# Mutating a minibinder against a Legionella CheW-like domain

The starting design was a 67-residue helical minibinder set against a CheW-like domain-containing protein from Legionella. All structures and outcomes here were computed, so the effects are plausible predictions that remain untested by experiment.

Target sequence: MQFEKNIEYSQLRLSKIVEEKQAFIRFVMCGSYYALDFQHVNEVVEIPVITPYPETIPGHLGVVNLSGQILPVLDFTGEYIKINRISSLQNSGLLLVVNFTKDNPFGLIIKHPRRVEAAKKLLTSSTINIDGLPVRILRQCDFDSKENES

Starting binder: SERLKEVMKEVRKLNVQLIVMAASEEQVKKLNKAFREKFEELRKAKSDKEIDEVVRKYSEKLRAIMN

The two are predicted to dock like this:
Amino acid sequence: MQFEKNIEYSQLRLSKIVEEKQAFIRFVMCGSYYALDFQHVNEVVEIPVITPYPETIPGHLGVVNLSGQILPVLDFTGEYIKINRISSLQNSGLLLVVNFTKDNPFGLIIKHPRRVEAAKKLLTSSTINIDGLPVRILRQCDFDSKENES
Amino acid sequence: SERLKEVMKEVRKLNVQLIVMAASEEQVKKLNKAFREKFEELRKAKSDKEIDEVVRKYSEKLRAIMN
Repeated sequence: MQFEKNIEYSQLRLSKIVEEKQAFIRFVMCGSYYALDFQHVNEVVEIPVITPYPETIPGHLGVVNLSGQILPVLDFTGEYIKINRISSLQNSGLLLVVNFTKDNPFGLIIKHPRRVEAAKKLLTSSTINIDGLPVRILRQCDFDSKENES
Repeated sequence: SERLKEVMKEVRKLNVQLIVMAASEEQVKKLNKAFREKFEELRKAKSDKEIDEVVRKYSEKLRAIMN
């Protein structure tokens, strides 16, 4: 009785130790699933008014003022800029504020944020299966060539 | 102050954790409303007593929202 419960608990603990897991925020952008490491998430809030740039900047929708902090809103999929109605995006989801480095936060427009976990050994691939769903893991390098180098 | 900055950081982290656990869009709206209101009160806090009071009131609101 108690001995069998202790064995089951030990096997569960051993399984968790052998299969190191990492926490992610999973979300939807343009009908596809993405995730990024939970440690890089600053906020998940209602979308403030997005101010577009005077001239279109590839990969950018504009800027938001988030309690006095100005940050860019990125169009990672390239699909939001094609819609040509940024005001409709403000009612379409949430703003995920991401910070890979301390001084360069940016926003993504997302739906359906959820905490998920994945085994660290699977994280060598950019797309992994989490709970039966294909999820693309986003890392800093997925943003650096578009944001930091010009 | 250093304590205020740390508490504000923890409140932000807590709100993200609650948003990803929310059962409905209604709950998300309530969580973000409570966060905006209490975060603003926290920014204005001038003493550890005021910080503790804001955190206590925030916790009460969160219990009501998540129940």

The binder's first helix lay across a largely nonpolar patch. Its Val16 touched the target's Phe38, Val41, Glu43 and Val44, while its Val20 met the target's Ile25, Phe38 and Pro113 through Arg115. On the binder's second helix, Val28 and Asn32 rested on the target's Leu94 and Val45, respectively. Salt bridges joined binder Arg12 to target Glu43, and binder Arg36 to target Glu46.

Each design changed one binder residue in the current lead, the best design up to that point.

## Asn32 to Trp

Mutating Asn32 to Trp lowered predicted binding. The asparagine, on the second helix, had rested against the target's Val45, but with tryptophan the complex could not be modelled reliably. The large indole may have been too much for the space. The starting design remained the lead.

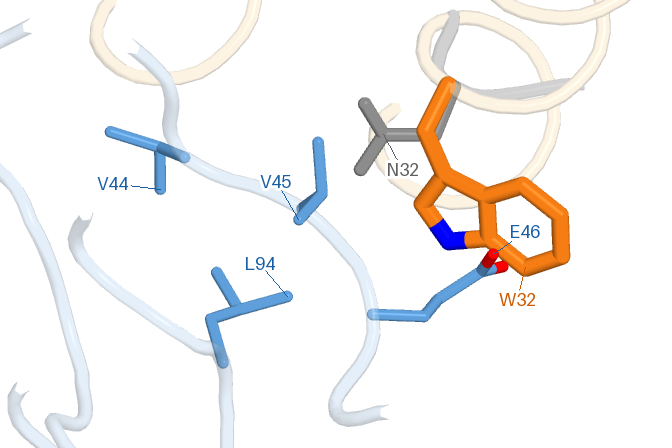
Asn32 to Trp laid onto the earlier pose near target Val44, Val45, Glu46 and Leu94, with the old side chain gray, the new one orange and target residues blue. Throughout, dashed lines are the polar contacts of just the one model drawn; only those that persist from model to model count as bonds in the text.

## Phe35 to Tyr

Against the current lead, the Phe35 to Tyr design won on predicted affinity. This second-helix phenylalanine had only grazed the target's Glu43. Tyrosine hydrogen-bonded to that glutamate and packed against both it and the target's Val45, so the added hydroxyl probably gave the carboxylate a useful partner.

Binder Arg12 lost its salt bridge to the same glutamate. Meanwhile, binder Val20 gained a backbone-to-backbone hydrogen bond with target Arg115, and binder Asn32 bonded to the backbone of target Val44. Tyr35 was carried forward.

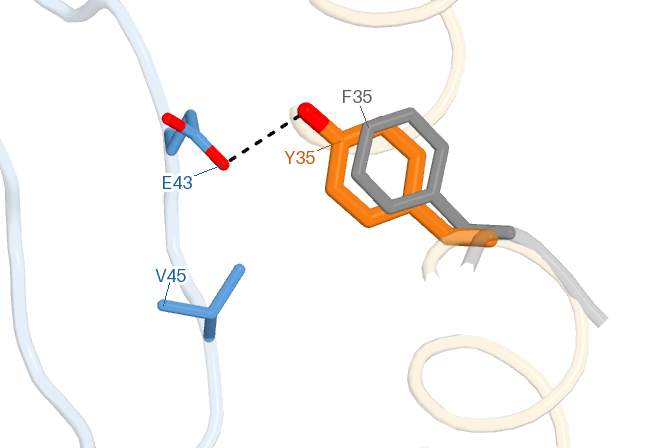
Phe35 to Tyr, with target Glu43 and Val45.

## Val20 to Ala

With Val20 changed to Ala, modelled binding was stronger than in the current lead. At this first-helix position, alanine gave up valine's contact with the target's Pro113 but kept those with Ile25, Phe38, Arg114 and Arg115, including the backbone hydrogen bond.

The binder shifted, bringing its Ile19 onto target Pro113 and its Met21 onto target Arg115, while its Asn32 left target Val45. A smaller side chain may have let the helix settle more comfortably. Ala20 was kept.

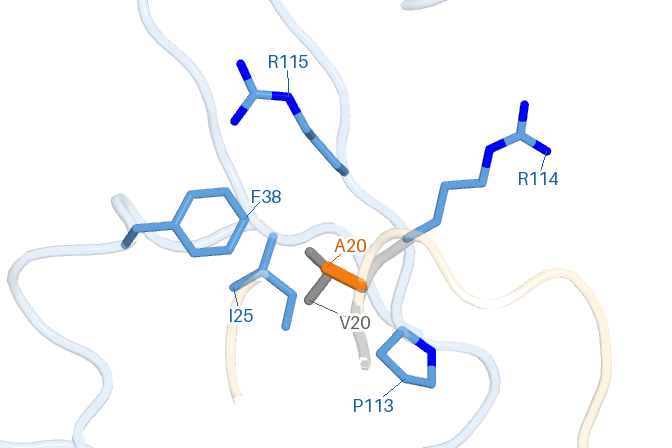
Val20 to Ala, with the old binder laid onto the new pose beside target Ile25, Phe38, Pro113, Arg114 and Arg115.

## Asp52 to Glu

Asp52 to Glu was probably a wash for predicted binding. Neither acid made lasting contact with the target from this spot on the third helix. The binder moved and its Leu14 met the target's Phe3, with no evident benefit. The lead was unchanged.

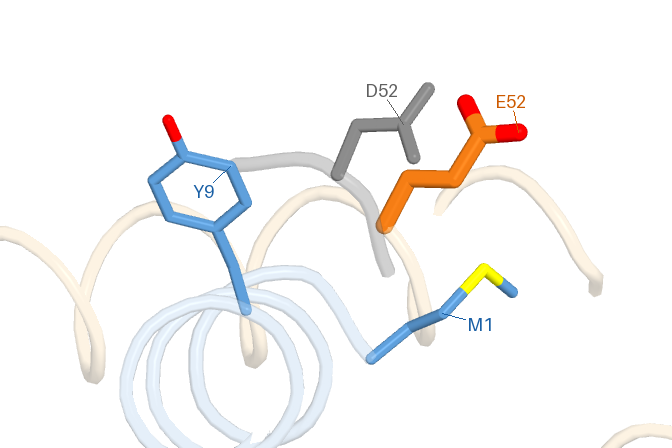
Asp52 to Glu, with target Met1 and Tyr9.

## Arg36 to Lys

Changing Arg36 to Lys kept predicted binding steady. Lysine preserved the positive charge on the second helix, but the pose shifted and the salt bridge to the target's Glu46 disappeared. That bridge apparently contributed little, as is common for ion pairs exposed to water. The lead retained arginine.

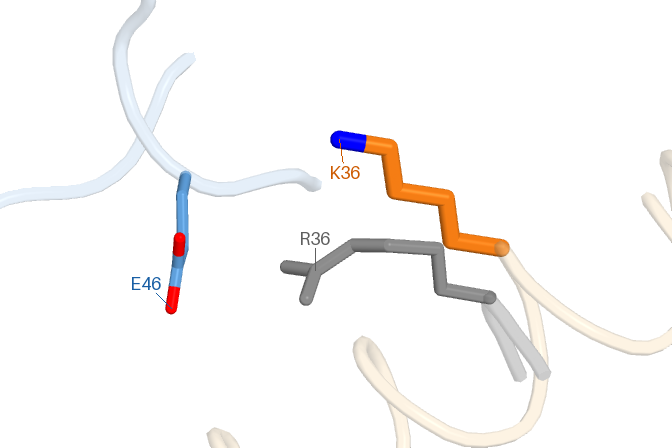
Arg36 to Lys, with target Glu46.

## Met21 to Asp

The Met21 to Asp design beat the current lead on computed affinity. Methionine, at the end of the first helix, had leaned against the target's Arg115. In an adjusted pose, aspartate formed a salt bridge with it. Matching the arginine's charge seems to have been worth more than nonpolar contact, and Asp21 joined the lead.

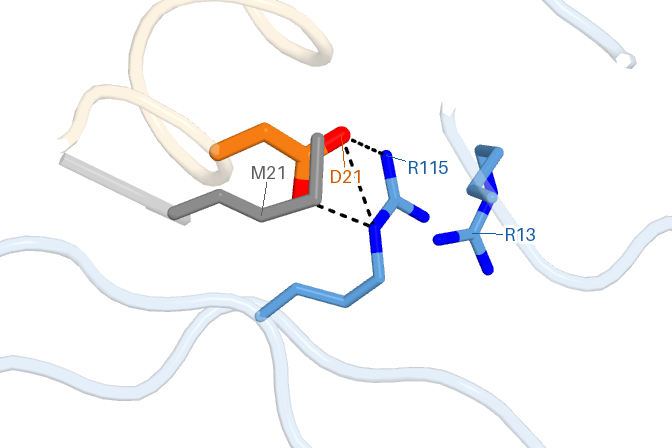
Met21 to Asp, with target Arg13 and Arg115.

## Val11 to Ala

In the Val11 to Ala design, predicted binding was about as strong as in the current lead. This first-helix position had no persistent target contact with either residue, so trimming it probably removed nothing the interface needed, although the pose moved. The mutation was not kept.

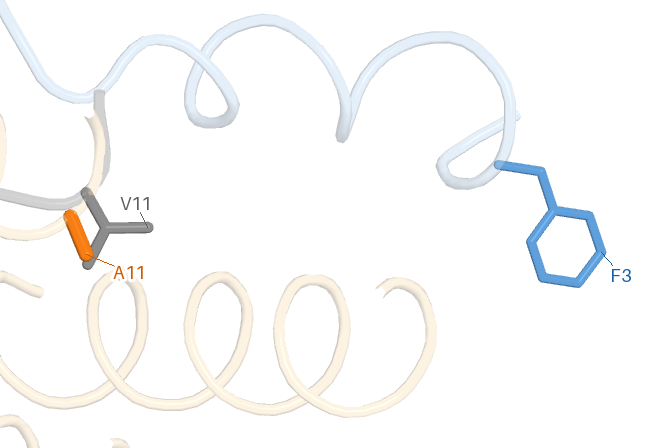
Val11 to Ala, with target Phe3.

## Leu14 to Phe

Leu14 to Phe likely made no difference to modelled binding. Leucine had brushed the target's Tyr9 from the first helix, and the larger ring found no stable partner. A shift brought binder Asn32 against target Glu46 without a net gain, so the lead stood.

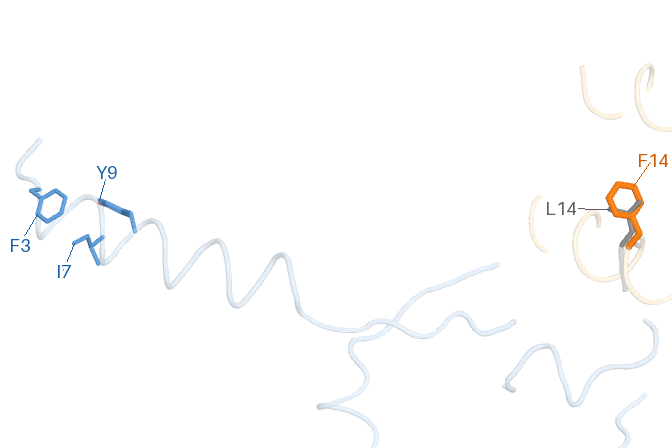
Leu14 to Phe, with target Phe3, Ile7 and Tyr9.

## Val16 to Tyr

Replacing Val16 with Tyr sharply lowered predicted binding. Valine had been enclosed by the target's Phe38, Val41, Glu43 and Val44, and the tyrosine design had no dependable placement on the target. A site that fitted a compact, branched residue probably could not accept a long aromatic one. Val16 stayed.

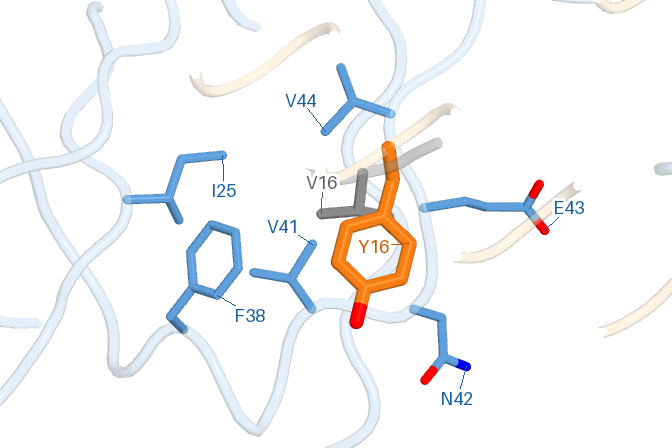
Val16 to Tyr, with target Ile25, Phe38, Val41, Asn42, Glu43 and Val44.

## Ala22 to Glu

Against the current lead, the Ala22 to Glu design lost heavily on predicted affinity. In the loop after the first helix, both residues made only glancing contact with the target's Arg114, and glutamate formed no salt bridge.

The binder shifted, and its Val16, Ile19 and Ala20 lost contact with the target's Val44, Pro113 and Ile25, respectively, while its Arg12 met target Asn42. The lost nonpolar packing may account for the drop, though the contacts did not reveal why the binder moved. Ala22 was retained.

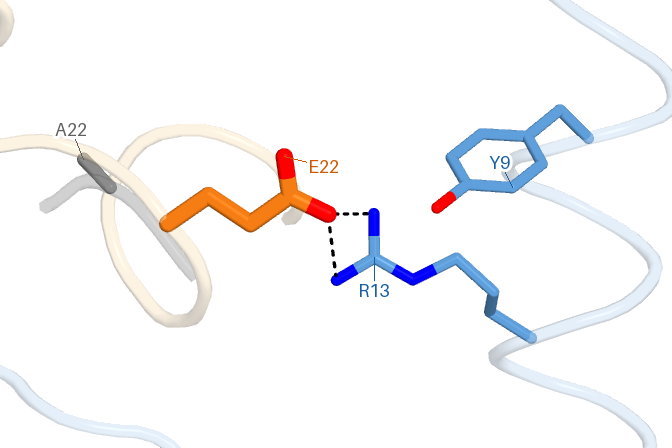
Ala22 to Glu, with target Tyr9 and Arg13.

## Ala20 to Phe

With Ala20 mutated to Phe, modelled binding was far weaker than in the current lead. Alanine had fitted against the target's Ile25, Phe38 and Arg115, with its backbone bonded to that arginine's backbone. Phenylalanine yielded no trustworthy pose. Together with the gain on replacing valine, this suggested very little room here, and the lead kept alanine.

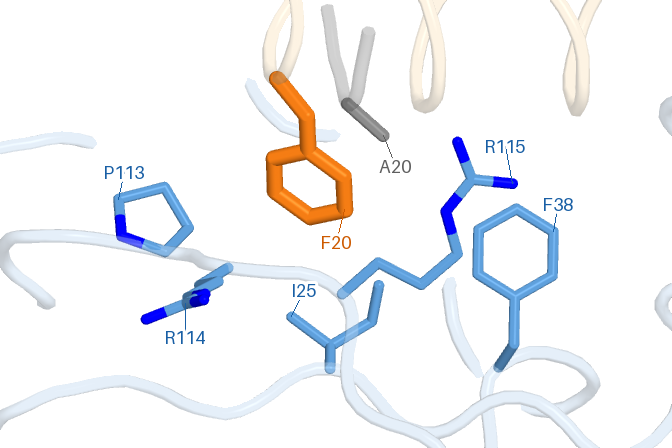
Ala20 to Phe, with target Ile25, Phe38, Pro113, Arg114 and Arg115.

## Asn32 to Leu

Asn32 to Leu was a probable improvement in predicted binding. By this stage, asparagine only skimmed the target's Val44, Val45, Glu46 and Leu94, whereas leucine packed against Val45 and Glu46. A medium-sized nonpolar residue plausibly filled a space that tryptophan, tried in the starting design, had overfilled.

As the pose adjusted, binder Asn15 gained a hydrogen bond to the backbone of target Val44. Binder Ile19 and Val28 drew away from target Val44 and Leu94, respectively. This design became the lead.

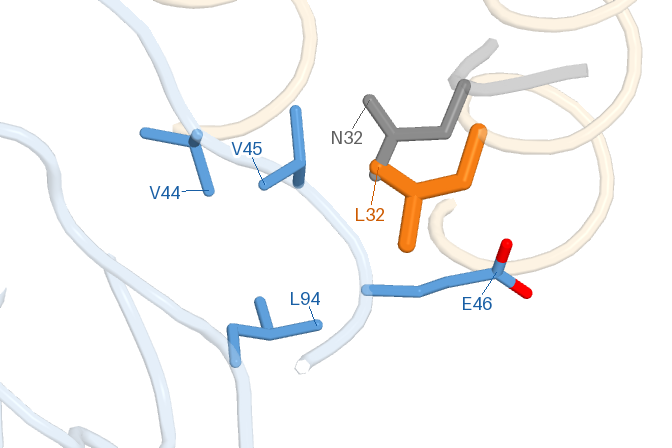
Asn32 to Leu, with target Val44, Val45, Glu46 and Leu94.

## Lys44 to Gln

Mutating the binder's Lys44 to Gln left predicted binding about level. Neither residue engaged the target from this part of the second helix, so the charge seemed unimportant to the interface. The lead did not change.

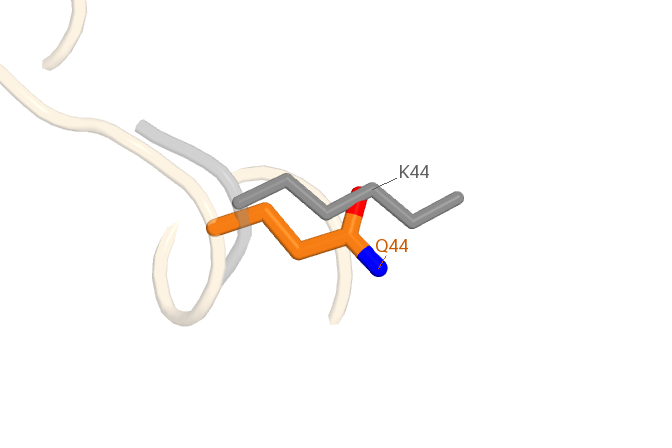
Lys44 to Gln, with no target residue close enough to be drawn.

## Val28 to Ala

The Val28 to Ala design tied with the current lead on computed affinity. This second-helix valine now had only a faint contact with the target's Leu94, and alanine had no steady one. Binder Ala20 and Ala22 gained backbone hydrogen bonds to target Arg114, and binder Asp21 packed against target Arg115, but these brought no overall advantage. The lead kept valine.

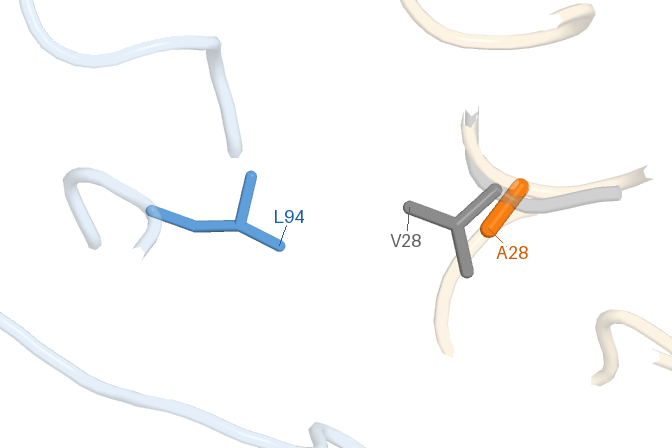
Val28 to Ala, with target Leu94.

## Ile19 to Tyr

In the Ile19 to Tyr design, predicted binding was much weaker than in the current lead. Isoleucine had reached the target's Pro113 from the first helix, while tyrosine lay against the target's Val44 instead.

Binder Val28 regained target Leu94, but binder Asn15 lost its hydrogen bond to the Val44 backbone, and binder Tyr35 no longer packed against target Glu43. The ring appeared to disturb neighbouring contacts, and the mutation was dropped.

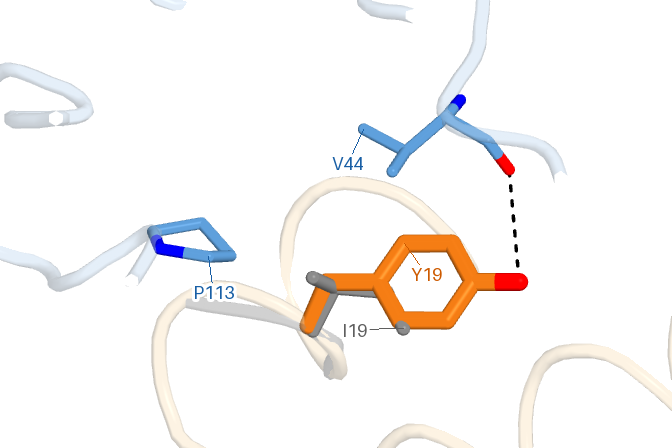
Ile19 to Tyr, with the old binder laid onto the new pose beside target Val44 and Pro113.

## Ile19 to Trp

Ile19 to Trp was predicted to be a severe impairment. Where isoleucine had sat against the target's Pro113, tryptophan left the binder without a reliable pose. Its still larger ring system was presumably hard to accommodate, and the lead was unchanged.

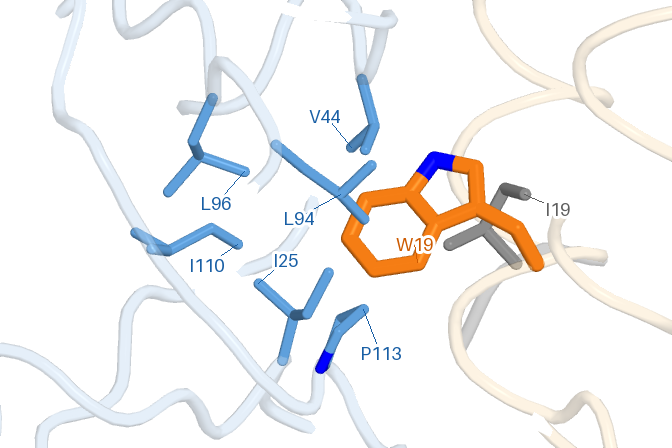
Ile19 to Trp laid onto the earlier pose near target Ile25, Val44, Leu94, Leu96, Ile110 and Pro113.

## Ile19 to Phe

Changing Ile19 to Phe greatly reduced predicted binding. Like tyrosine, phenylalanine traded the target's Pro113 for Val44. Binder Val16 lost its own contact with that valine, although binder Val28 returned to target Leu94. Since phenylalanine has no hydroxyl, aromatic bulk or shape was the likelier problem shared by these mutations. Ile19 stayed.

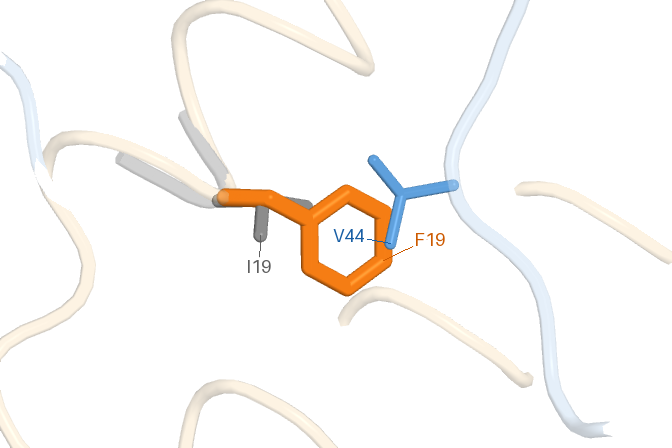
Ile19 to Phe, with the old binder laid onto the new pose beside target Val44.

## Arg36 to Lys with Asp21 and Leu32 in place

Against the current lead, Arg36 to Lys came out even on predicted affinity. As before, lysine did not maintain the salt bridge to the target's Glu46. The same result in a different background supported the view that this pairing was dispensable. The lead retained arginine.

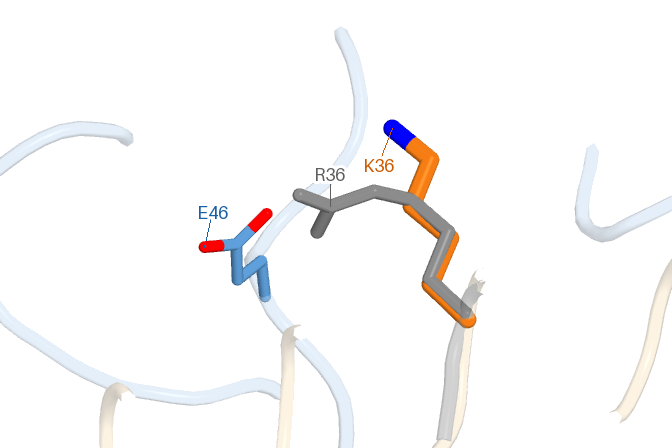
Arg36 to Lys, with target Glu46.

## Ala20 to Ser

With Ala20 changed to Ser, modelled binding was weaker than in the current lead. Serine kept contact with the target's Phe38 and Arg115, including the backbone hydrogen bond, but lost Ile25 and Arg114.

Binder Gln17 also lost its packing against target Phe38 and its hydrogen bond to target Arg115, and binder Asn15 released the backbone of target Val44. Restored contacts from binder Arg12 to target Glu43 and from binder Ile19 to target Val44 did not compensate. A hydroxyl probably suited this largely nonpolar site poorly, so small size alone was not enough. Alanine was kept.

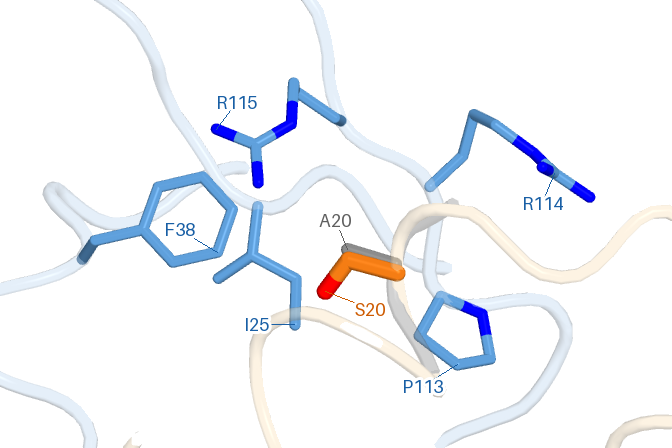
Ala20 to Ser, with target Ile25, Phe38, Pro113, Arg114 and Arg115.

## The resulting design

The best design overall combined Val20 to Ala, Met21 to Asp, Asn32 to Leu and Phe35 to Tyr. Its predicted binding was far better than that of the starting design, and its interface was modelled with confidence.

Final binder: SERLKEVMKEVRKLNVQLIADAASEEQVKKLLKAYREKFEELRKAKSDKEIDEVVRKYSEKLRAIMN

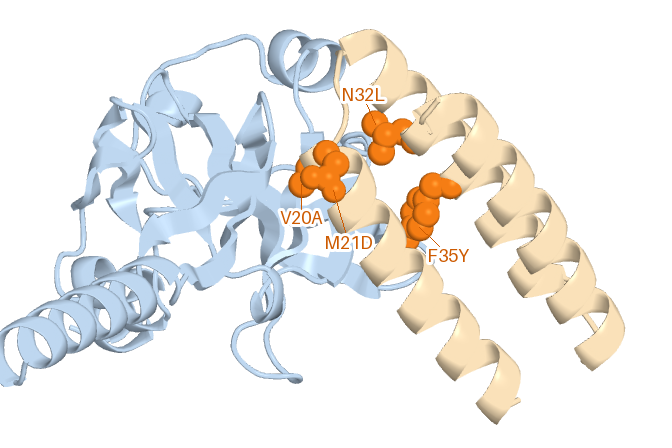
The whole final complex, with the target pale blue, the binder pale orange and side chains that differ from the start shown as orange spheres.

## What this target wants from a binder

The predictions favored compact nonpolar residues along the binder's first helix. Val16 fitted beside the target's Phe38 and Val44, Ile19 against its Pro113, and Ala20 against its Ile25 and Phe38, with a backbone bond to its Arg115. Around this core, they favored an acid at binder position 21 for target Arg115, leucine at 32 for target Val45 and Glu46, and tyrosine at 35 to hydrogen-bond with target Glu43.

The final model also had hydrogen bonds from binder Asn15, Gln17 and Glu25 to the target's Val44 backbone, Arg115 and His112, respectively, though no mutation tested them directly. The substitutions tried at binder positions 11, 14, 28, 36, 44 and 52 made little predicted difference.

The predictions argued most strongly against aromatic residues at binder positions 16, 19 and 20, and against glutamate at 22. They also disfavored tryptophan at 32, and preferred alanine at 20 to either the larger valine or the more polar serine.